A leucine on a beta strand sits amid the binding site, offering both a nonpolar side chain and a backbone open to hydrogen bonding. It belongs to the target, a heavy-metal-associated domain-containing protein from Candidatus Fermentithermobacillaceae bacterium.

Target sequence: MKAQTYMLQDLNCPNCAAKLQKAVAGLPGVSEARVSFGTGALNVQFDEAVLDEQKIKDTVRKFNLEILTVLPGRAK

The binder is an antibody Fv with a heavy chain (HC) and a light chain (LC), starting as: VH: EVKLVESGGDLVKPGGSLKLSCAASGFTFSDYRMSWVRQTPDKRLEWVATISIIRSRTYYPDSVKGRFTISRDNAKNTLYLQIDSLKSEDTAIYFCARLNDHSNFDYWGQGTSVTVSS VL: DIVMTQSPATLSVTPGDRVSLSCRASQTIGIILHWYQQKSHESPRLLIKFASTLESGIPSRFSGSGSGSDFTLSINSVEPEDVGVYYCQNDDRNIVTFGGGTKLEIK

Backbone model:
């Protein structure tokens, strides 16, 4: 399992945030996806053996959102 | 094998214009934000333009806003910088640089020299 | 805008010395701080990303530390090939700022 945080630009709409969260959570291999609207952060936990990270990025970009910075996910 | 090659630098008079080019190879050009960063004679590095992936948005510092225009041609894997109303403080080596999704410049070209002199 | 301030401006050392280069941001920037090396007649090269993560292919004598607004690049035993100028850099929502640089030279 891998955890990453995608810092996003132009996340200005709560409904867009909810739709993005649902779309990413629906990708095969994702165990957790949460969009924090106030910070513009998408937090994803996923199985690298099942899901290529590029698919997450492609999904984000379909929502016309720019990925500014990909940070390592939080340690527990 | 990522390669960035700048061209178009020249000696120009104040008030003139110049268009710089950067040929990119070895990566999927359209997947990356791209920037121009210049180095002035005192060795300072100054970011001057970025072009985004999404909606081809452009970003500039106040020092060049209105005079510089970044653009890209994804079909030709080429980045451009149009420099208008040139001033002596625009004298620099201009680097093409790839901005990755860690917000750093992981590949730089060799630079092209622009000199603005009477 | 975020201002990046590097010190010292010039550092003259003997091979084998341990050195530290400072970079300070005018605002907290978390760990979005990267270090570059530029040798004479070359383009800048990425050394360290996210304040402390060494880029692939960079010798282990280089290290970085800090978070928030105060950052340090360290070389634990300077070698002659380390001569050059070192820059720190931040990106704040597509606004990029570099520090003024620290010139490292051998006595």
């Amino acid at each position: 399992m891998k955890a990453q945080t995608y810092m996003l630009q132009d996340l200005n709409c709560p409904n867009c945030a909810a739709k993005l969260q649902k779309a990413v959570a629906g990708l095969p291999g994702v165990s957790e996806a949460r969009v924090s609207f106030g910070t513009g952060a998408l937090n994803v936990q996923f199985d690298e053996a099942v899901l290529d990270e590029q698919k997450i990025k492609d999904t984000v970009r379909k929502f016309n959102l720019e990925i500014l910075t990909v940070l390592p996910g939080r340690a527990k | 094998e990522v390669k960035l090659v700048e061209s178009g630098g020249d000696l120009v008079k104040p008030g003139g214009s110049l268009k710089l080019s950067c040929a990119a190879s070895g990566f999927t050009f359209s997947d990356y934000r791209m920037s121009w960063v210049r180095q002035t004679p005192d060795k300072r590095l100054e970011w001057v333009a970025t072009i985004s992936i999404i909606r081809s948005r452009t970003y500039y510092p106040d020092s060049v806003k209105g005079r510089f225009t970044i653009s890209r041609d994804n079909a030709k894997n080429t980045l451009y910088l149009q420099i208008d109303s040139l001033k002596s403080e625009d004298t620099a080596i201009y680097f093409c640089a790839r901005l990755n999704d860690h917000s750093n410049f992981d590949y730089w070209g060799q630079g092209t020299s622009v000199t603005v002199s009477s | 805008d975020i201002v990046m301030t590097q010190s010292p401006a010039t550092l003259s050392v003997t091979p084998g010395d341990r050195v530290s280069l400072s970079c300070r941001a005018s605002q907290t920037i978390g760990i979005i701080l990267h270090w570059y090396q530029q040798k004479s007649h070359e383009s800048p090269r990425l050394l360290i990303k996210f304040a402390s993560t060494l880029e692939s292919g960079i010798p282990s004598r280089f290290s970085g530390s800090g978070s928030g607004s105060d950052f340090t690049l360290s070389i634990n035993s300077v070698e002659p090939e380390d001569v050059g100028v070192y820059y720190c850099q931040n990106d704040d929502r597509n606004i990029v700022t570099f520090g003024g640089g620290t010139k490292l030279e051998i006595k």

Numbering runs sequentially along each chain, not by an antibody scheme. All structures and outcomes here are computed predictions, and real binding may differ. Each design makes one substitution in the template, the best design so far.

What happens with I to V at position 54 of HC? This CDR-H2 isoleucine rests against target R61, N64 and E66, and its backbone hydrogen-bonds to E66.

Predicted binding is essentially unchanged, so the template stays. Valine keeps the backbone bond but gives up packing on E66, while HC I53 gains contact with target R61. A slightly smaller nonpolar group seems tolerated.

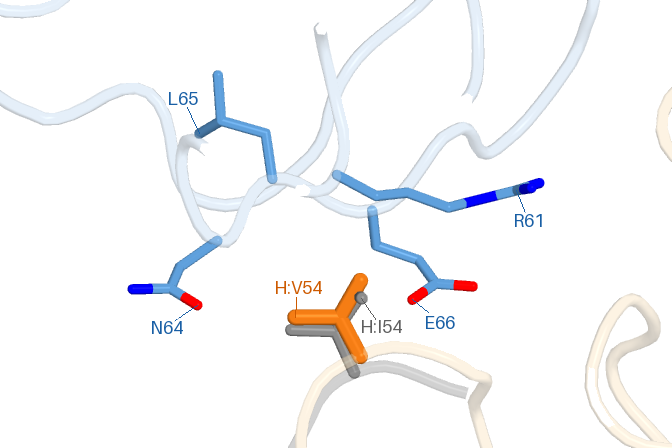
I to V at HC position 54, with the old side chain gray, the new one orange, and target R61, N64, L65 and E66 blue. Throughout, dashed lines are the polar contacts of just the one model drawn; the text follows the consensus of the predictions, so the two can differ.

How does S to D at position 103 of HC fare? In CDR-H3, the serine hydrogen-bonds to target T69 and the backbone of target L68.

The substitution is predicted to destabilize the complex greatly, and no reliable binding arrangement emerges. Aspartate is larger, charged and unable to donate a side-chain hydrogen bond, any of which could matter.

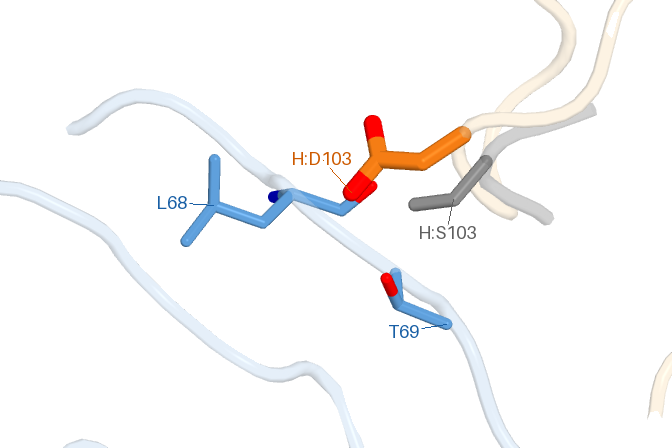
S to D at HC position 103, overlaid on the template's pose beside target L68 and T69.

What follows from I to N at position 53 of HC? This CDR-H2 residue hydrogen-bonds to target E66 through its backbone.

Predicted binding is sharply reduced, and the antibody's placement becomes uncertain. Asparagine could make the same backbone bond, so that contact does not explain the loss.

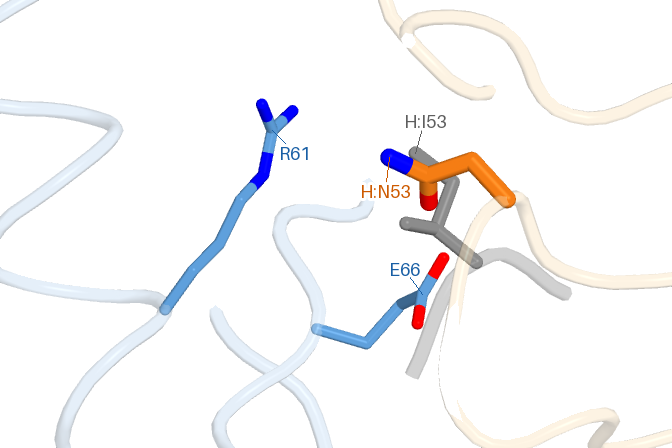
I to N at HC position 53, overlaid on the template's pose beside target R61 and E66.

And I to N at position 54 of HC? A polar amide replaces the hydrocarbon lying against target R61, N64 and E66.

A large destabilization is predicted, with no dependable pose. Since valine is tolerated, the likely problem is polarity: asparagine is poorly suited to lying against the carbon stems of these target side chains.

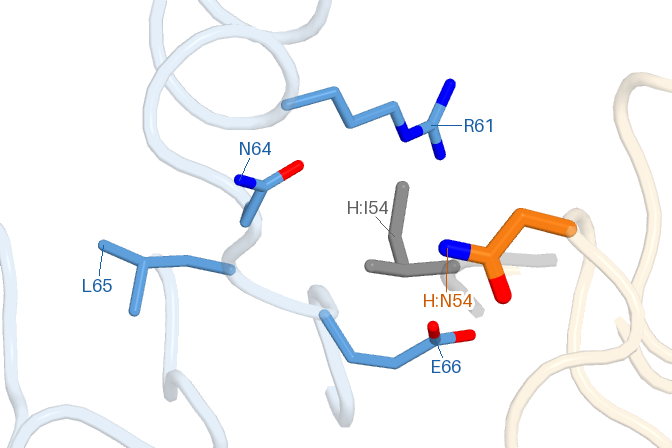
I to N at HC position 54, superimposed on the template's pose with target R61, N64, L65 and E66.

What does S to N at position 103 of HC do? The hydroxyl that bonds to target L68 and T69 gives way to a neutral amide.

Predicted binding is greatly reduced, and the interface cannot be modelled with confidence. Asparagine is uncharged and can donate hydrogen bonds, so taken with aspartate it suggests that serine's small size and geometry matter.

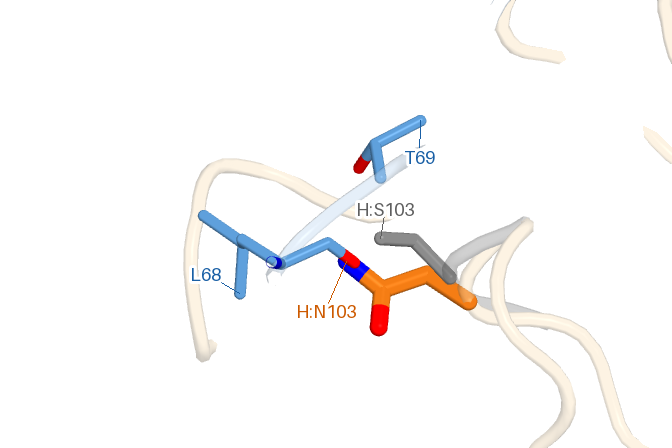
S to N at HC position 103, with target L68 and T69.

How does the complex respond to F to E at position 50 of LC? This CDR-L2 ring covers target T69 and L71.

The change is predicted to destabilize it strongly, leaving the docking unresolved. A carboxylate is costly to remove from water and is probably a poor cover for this largely nonpolar patch.

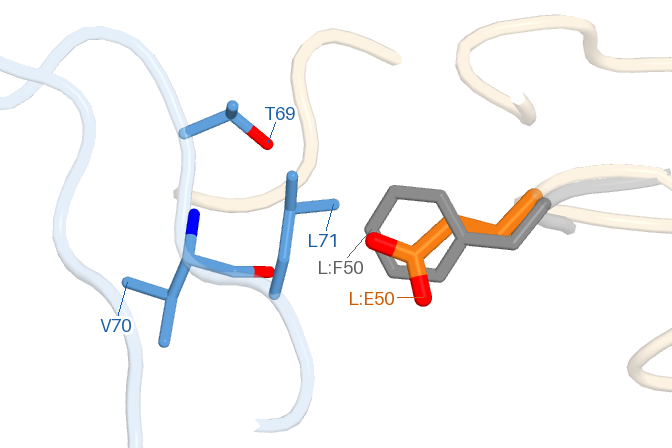
F to E at LC position 50, with target T69, V70 and L71.

What about I to H at position 53 of HC, the residue whose backbone bonds to target E66?

Predicted binding is much reduced, with no trustworthy pose. Histidine and asparagine are both more polar than isoleucine and lack its beta branch, so isoleucine may help shape the loop, though the contacts do not establish this.

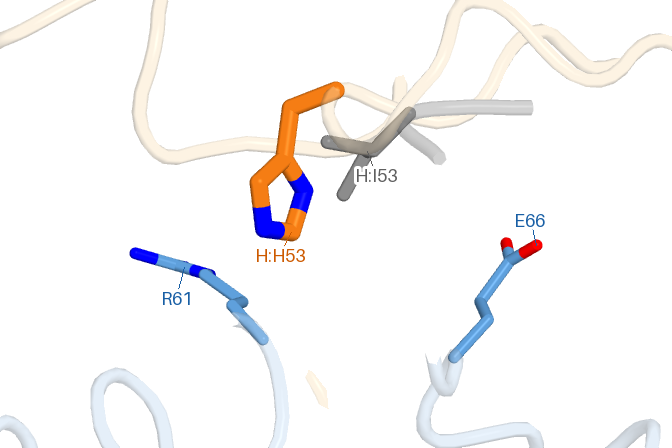
I to H at HC position 53, with target R61 and E66.

What comes of H to L at position 102 of HC? This CDR-H3 histidine only grazes target T69 and V70.

The substitution is predicted to destabilize the complex severely, and the binding mode is unclear. Such light contacts do not account for that. The histidine may instead help position its bonded neighbours, HC D101 and S103.

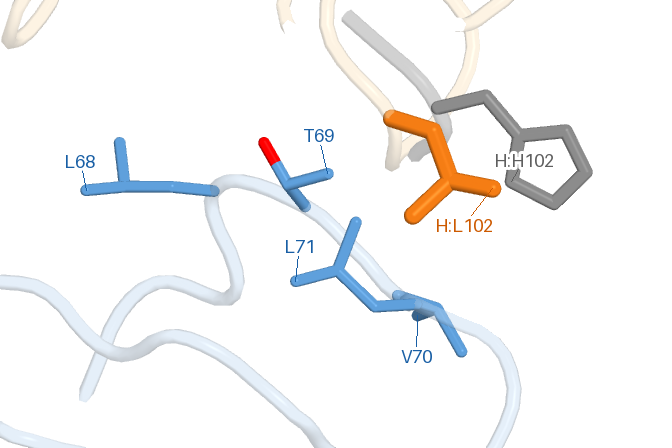
H to L at HC position 102, overlaid on the template's pose with target L68, T69, V70 and L71.

How does S to Y at position 52 of HC turn out? This CDR-H2 serine makes only faint contact with target E66.

Predicted binding is reduced, and the design has no well-defined placement. A bulky ring may not fit beside the loop segment that bonds to E66.

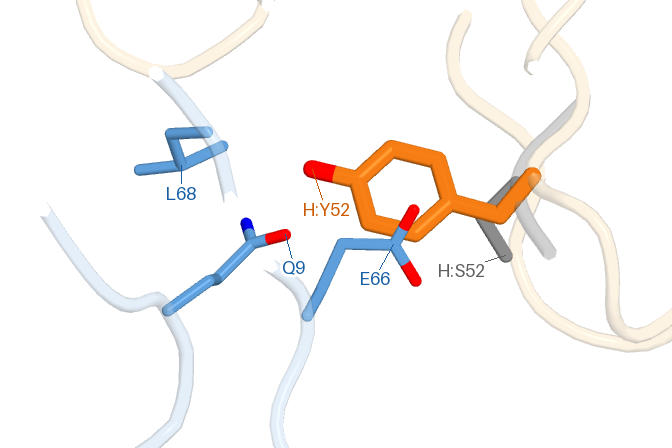
S to Y at HC position 52, superimposed on the template's pose with target Q9, E66 and L68.

What is the effect of I to L at position 54 of HC? The side chain against target R61, N64 and E66 keeps its size but branches one carbon farther out.

Predicted binding is improved, and this design becomes the template. Leucine contacts N64 and E66 and keeps the backbone bond, but leaves R61, while HC R33 stops packing against E66. With no added contacts to explain the gain, a more comfortable nonpolar shape is a plausible reason.

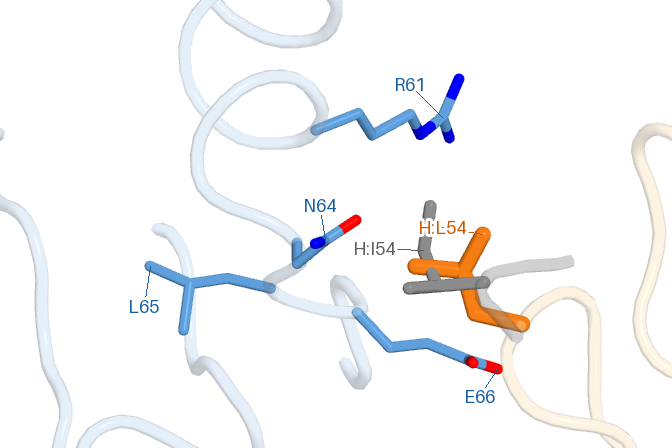
I to L at HC position 54, with target R61, N64, L65 and E66.

What happens with S to A at position 52 of HC? This removes the hydroxyl from the serine that brushes target E66.

The substitution is predicted to destabilize the complex. Alanine still brushes E66, but HC I53 loses its backbone bond to that residue, and HC R55 loses a salt bridge to target D10 and a hydrogen bond to the target N64 backbone. Considering tyrosine too, a small polar side chain seems to organize this loop.

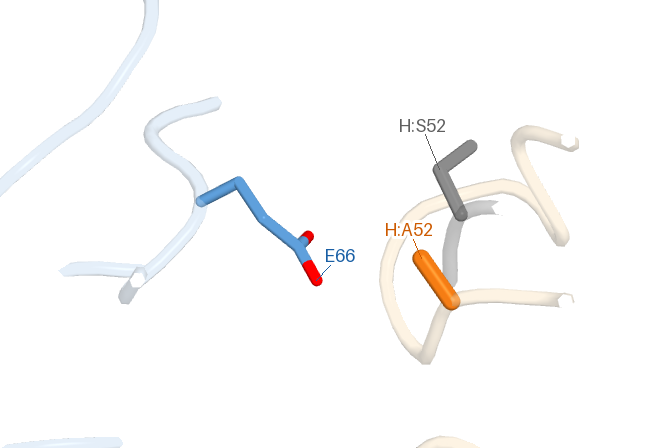
S to A at HC position 52, with target E66.

How does L to Y at position 99 of HC fare? This CDR-H3 leucine has no consistent contact with the target.

Predicted binding is heavily reduced, and no convincing pose is found. The larger ring may disturb neighbouring binder residues that do reach the target.

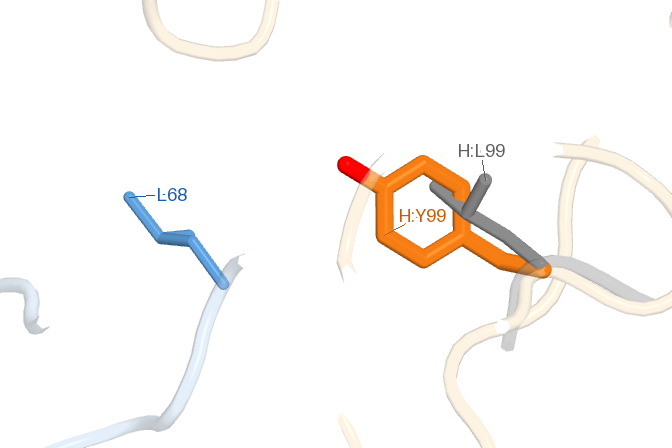
L to Y at HC position 99, overlaid on the template's pose beside target L68.

What does D to Q at position 101 of HC bring? This CDR-H3 aspartate forms a salt bridge with target K57, lies against target V70 and pairs with it backbone to backbone.

It is predicted to destabilize the complex greatly, leaving the antibody's position in doubt. Glutamine lacks the charge for the salt bridge, and its extra length may also unsettle the backbone pairing.

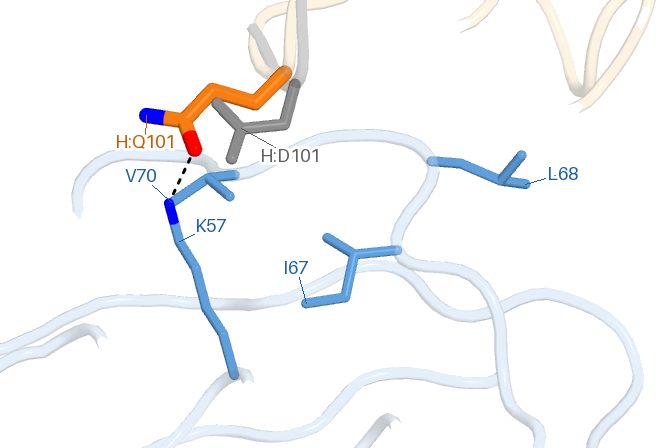
D to Q at HC position 101, with target K57, I67, L68 and V70.

And R to V at position 33 of HC? From CDR-H1, the arginine lies along target L68 and hydrogen-bonds to its backbone.

Predicted binding is steeply reduced, with no settled interface. Valine's short side chain cannot donate that bond and probably falls short of the leucine as well.

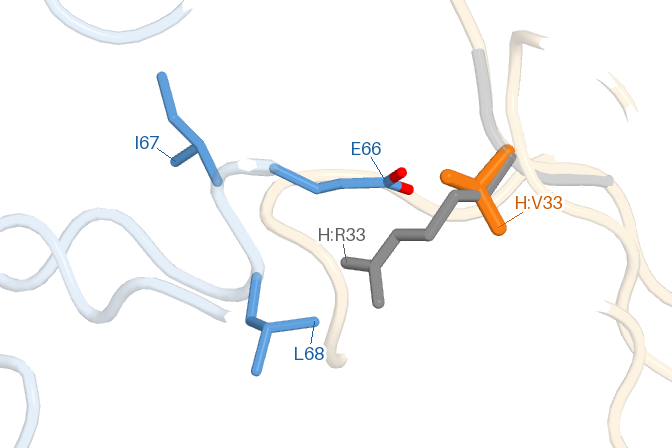
R to V at HC position 33, superimposed on the template's pose with target E66, I67 and L68.

What follows from D to F at position 91 of LC? This CDR-L3 aspartate makes no lasting contact with the target.

The substitution is predicted to stabilize the complex and joins HC L54 in the template. The ring reaches target L68, while HC D101 gains a salt bridge to target R61 and loses its packing against target V70. Covering the leucine with a nonpolar group is the likely benefit.

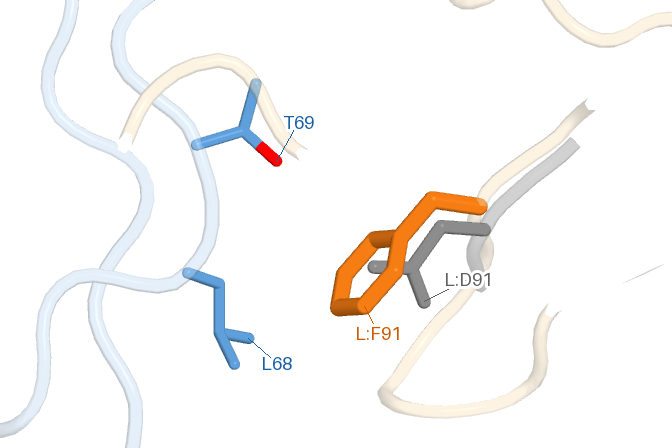
D to F at LC position 91, with target L68 and T69.

With LC F91 in place, what does L to Y at position 99 of HC do? The leucine still has no regular partner on the target.

Predicted binding is reduced, so leucine stays. Tyrosine touches target L68 and bonds to its backbone, but HC R33 loses its own bond there and forms a salt bridge with target E66. HC I53 and D101 gain packing, yet the HC S103 bond to target T69 and the HC D101 bridge to target R61 disappear. The tyrosine appears to displace interactions worth more than those it adds.

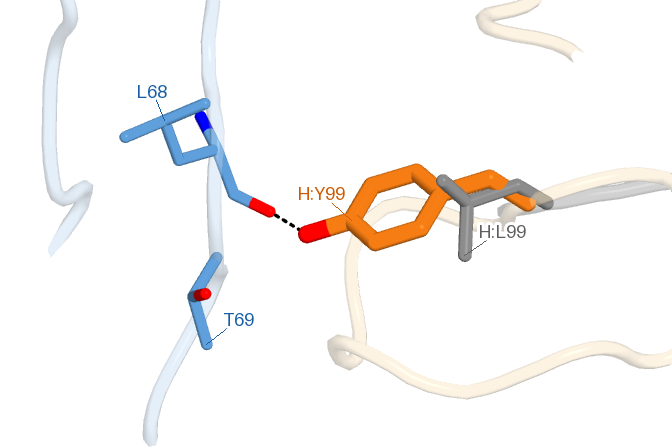
L to Y at HC position 99, with target L68 and T69.

How does I to R at position 32 of LC turn out? This CDR-L1 isoleucine sits against target L71.

Predicted binding is improved, and the design becomes the template. Arginine itself holds no persistent target contact. Elsewhere, HC I53, HC D101 and LC F91 gain packing against target E66, V70 and T69, respectively. HC Y59 loses its bond to target Q9, HC D101 its bridge to target R61, and HC S103 its packing against T69. The interface may settle differently, but these exchanges do not clearly explain the gain.

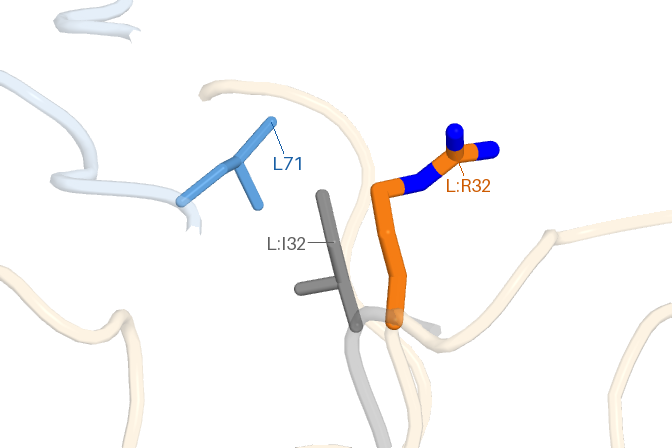
I to R at LC position 32, with target L71.

This design is the best overall, combining I to L at HC position 54, D to F at LC position 91 and I to R at LC position 32. Its predicted binding is greatly improved over the start, and its interface is modelled with confidence.

Final sequence: VH: EVKLVESGGDLVKPGGSLKLSCAASGFTFSDYRMSWVRQTPDKRLEWVATISILRSRTYYPDSVKGRFTISRDNAKNTLYLQIDSLKSEDTAIYFCARLNDHSNFDYWGQGTSVTVSS VL: DIVMTQSPATLSVTPGDRVSLSCRASQTIGIRLHWYQQKSHESPRLLIKFASTLESGIPSRFSGSGSGSDFTLSINSVEPEDVGVYYCQNFDRNIVTFGGGTKLEIK

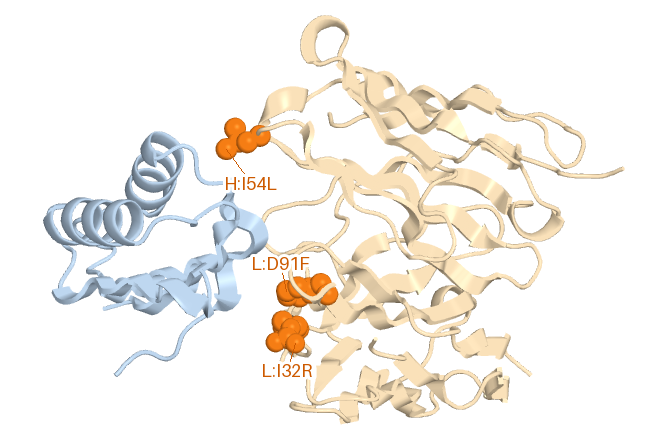
The whole final complex, with the target pale blue, the binder pale orange and the side chains that differ from the start as orange spheres.

The predictions favor a binder that follows the target strand from E66 to P72, bonding to its backbone and covering its nonpolar side chains. A long arginine at HC 33 and a small serine at HC 103 hold the backbone of target L68, while aspartate at HC 101 pairs with target V70 and meets the charge of K57. Phenylalanines at LC 50 and 91 cover target T69 and L71 in the final model, where LC R93 and N94 lie against target L68.

In CDR-H2, the favored pattern is serine at HC 52, isoleucine at 53 and an aliphatic residue, preferably leucine, at 54, with HC R55 and R57 meeting target D10. Residues with little direct contact also count: the models prefer leucine at HC 99, histidine at HC 102 and arginine at LC 32.

The predictions argue against polar replacements at HC 53 and 54, an acid at LC 50, extra bulk at HC 52, 99 or 103, and removal of the HC 52 hydroxyl or the charged groups at HC 33 and 101. An added contact is best judged together with whatever it displaces.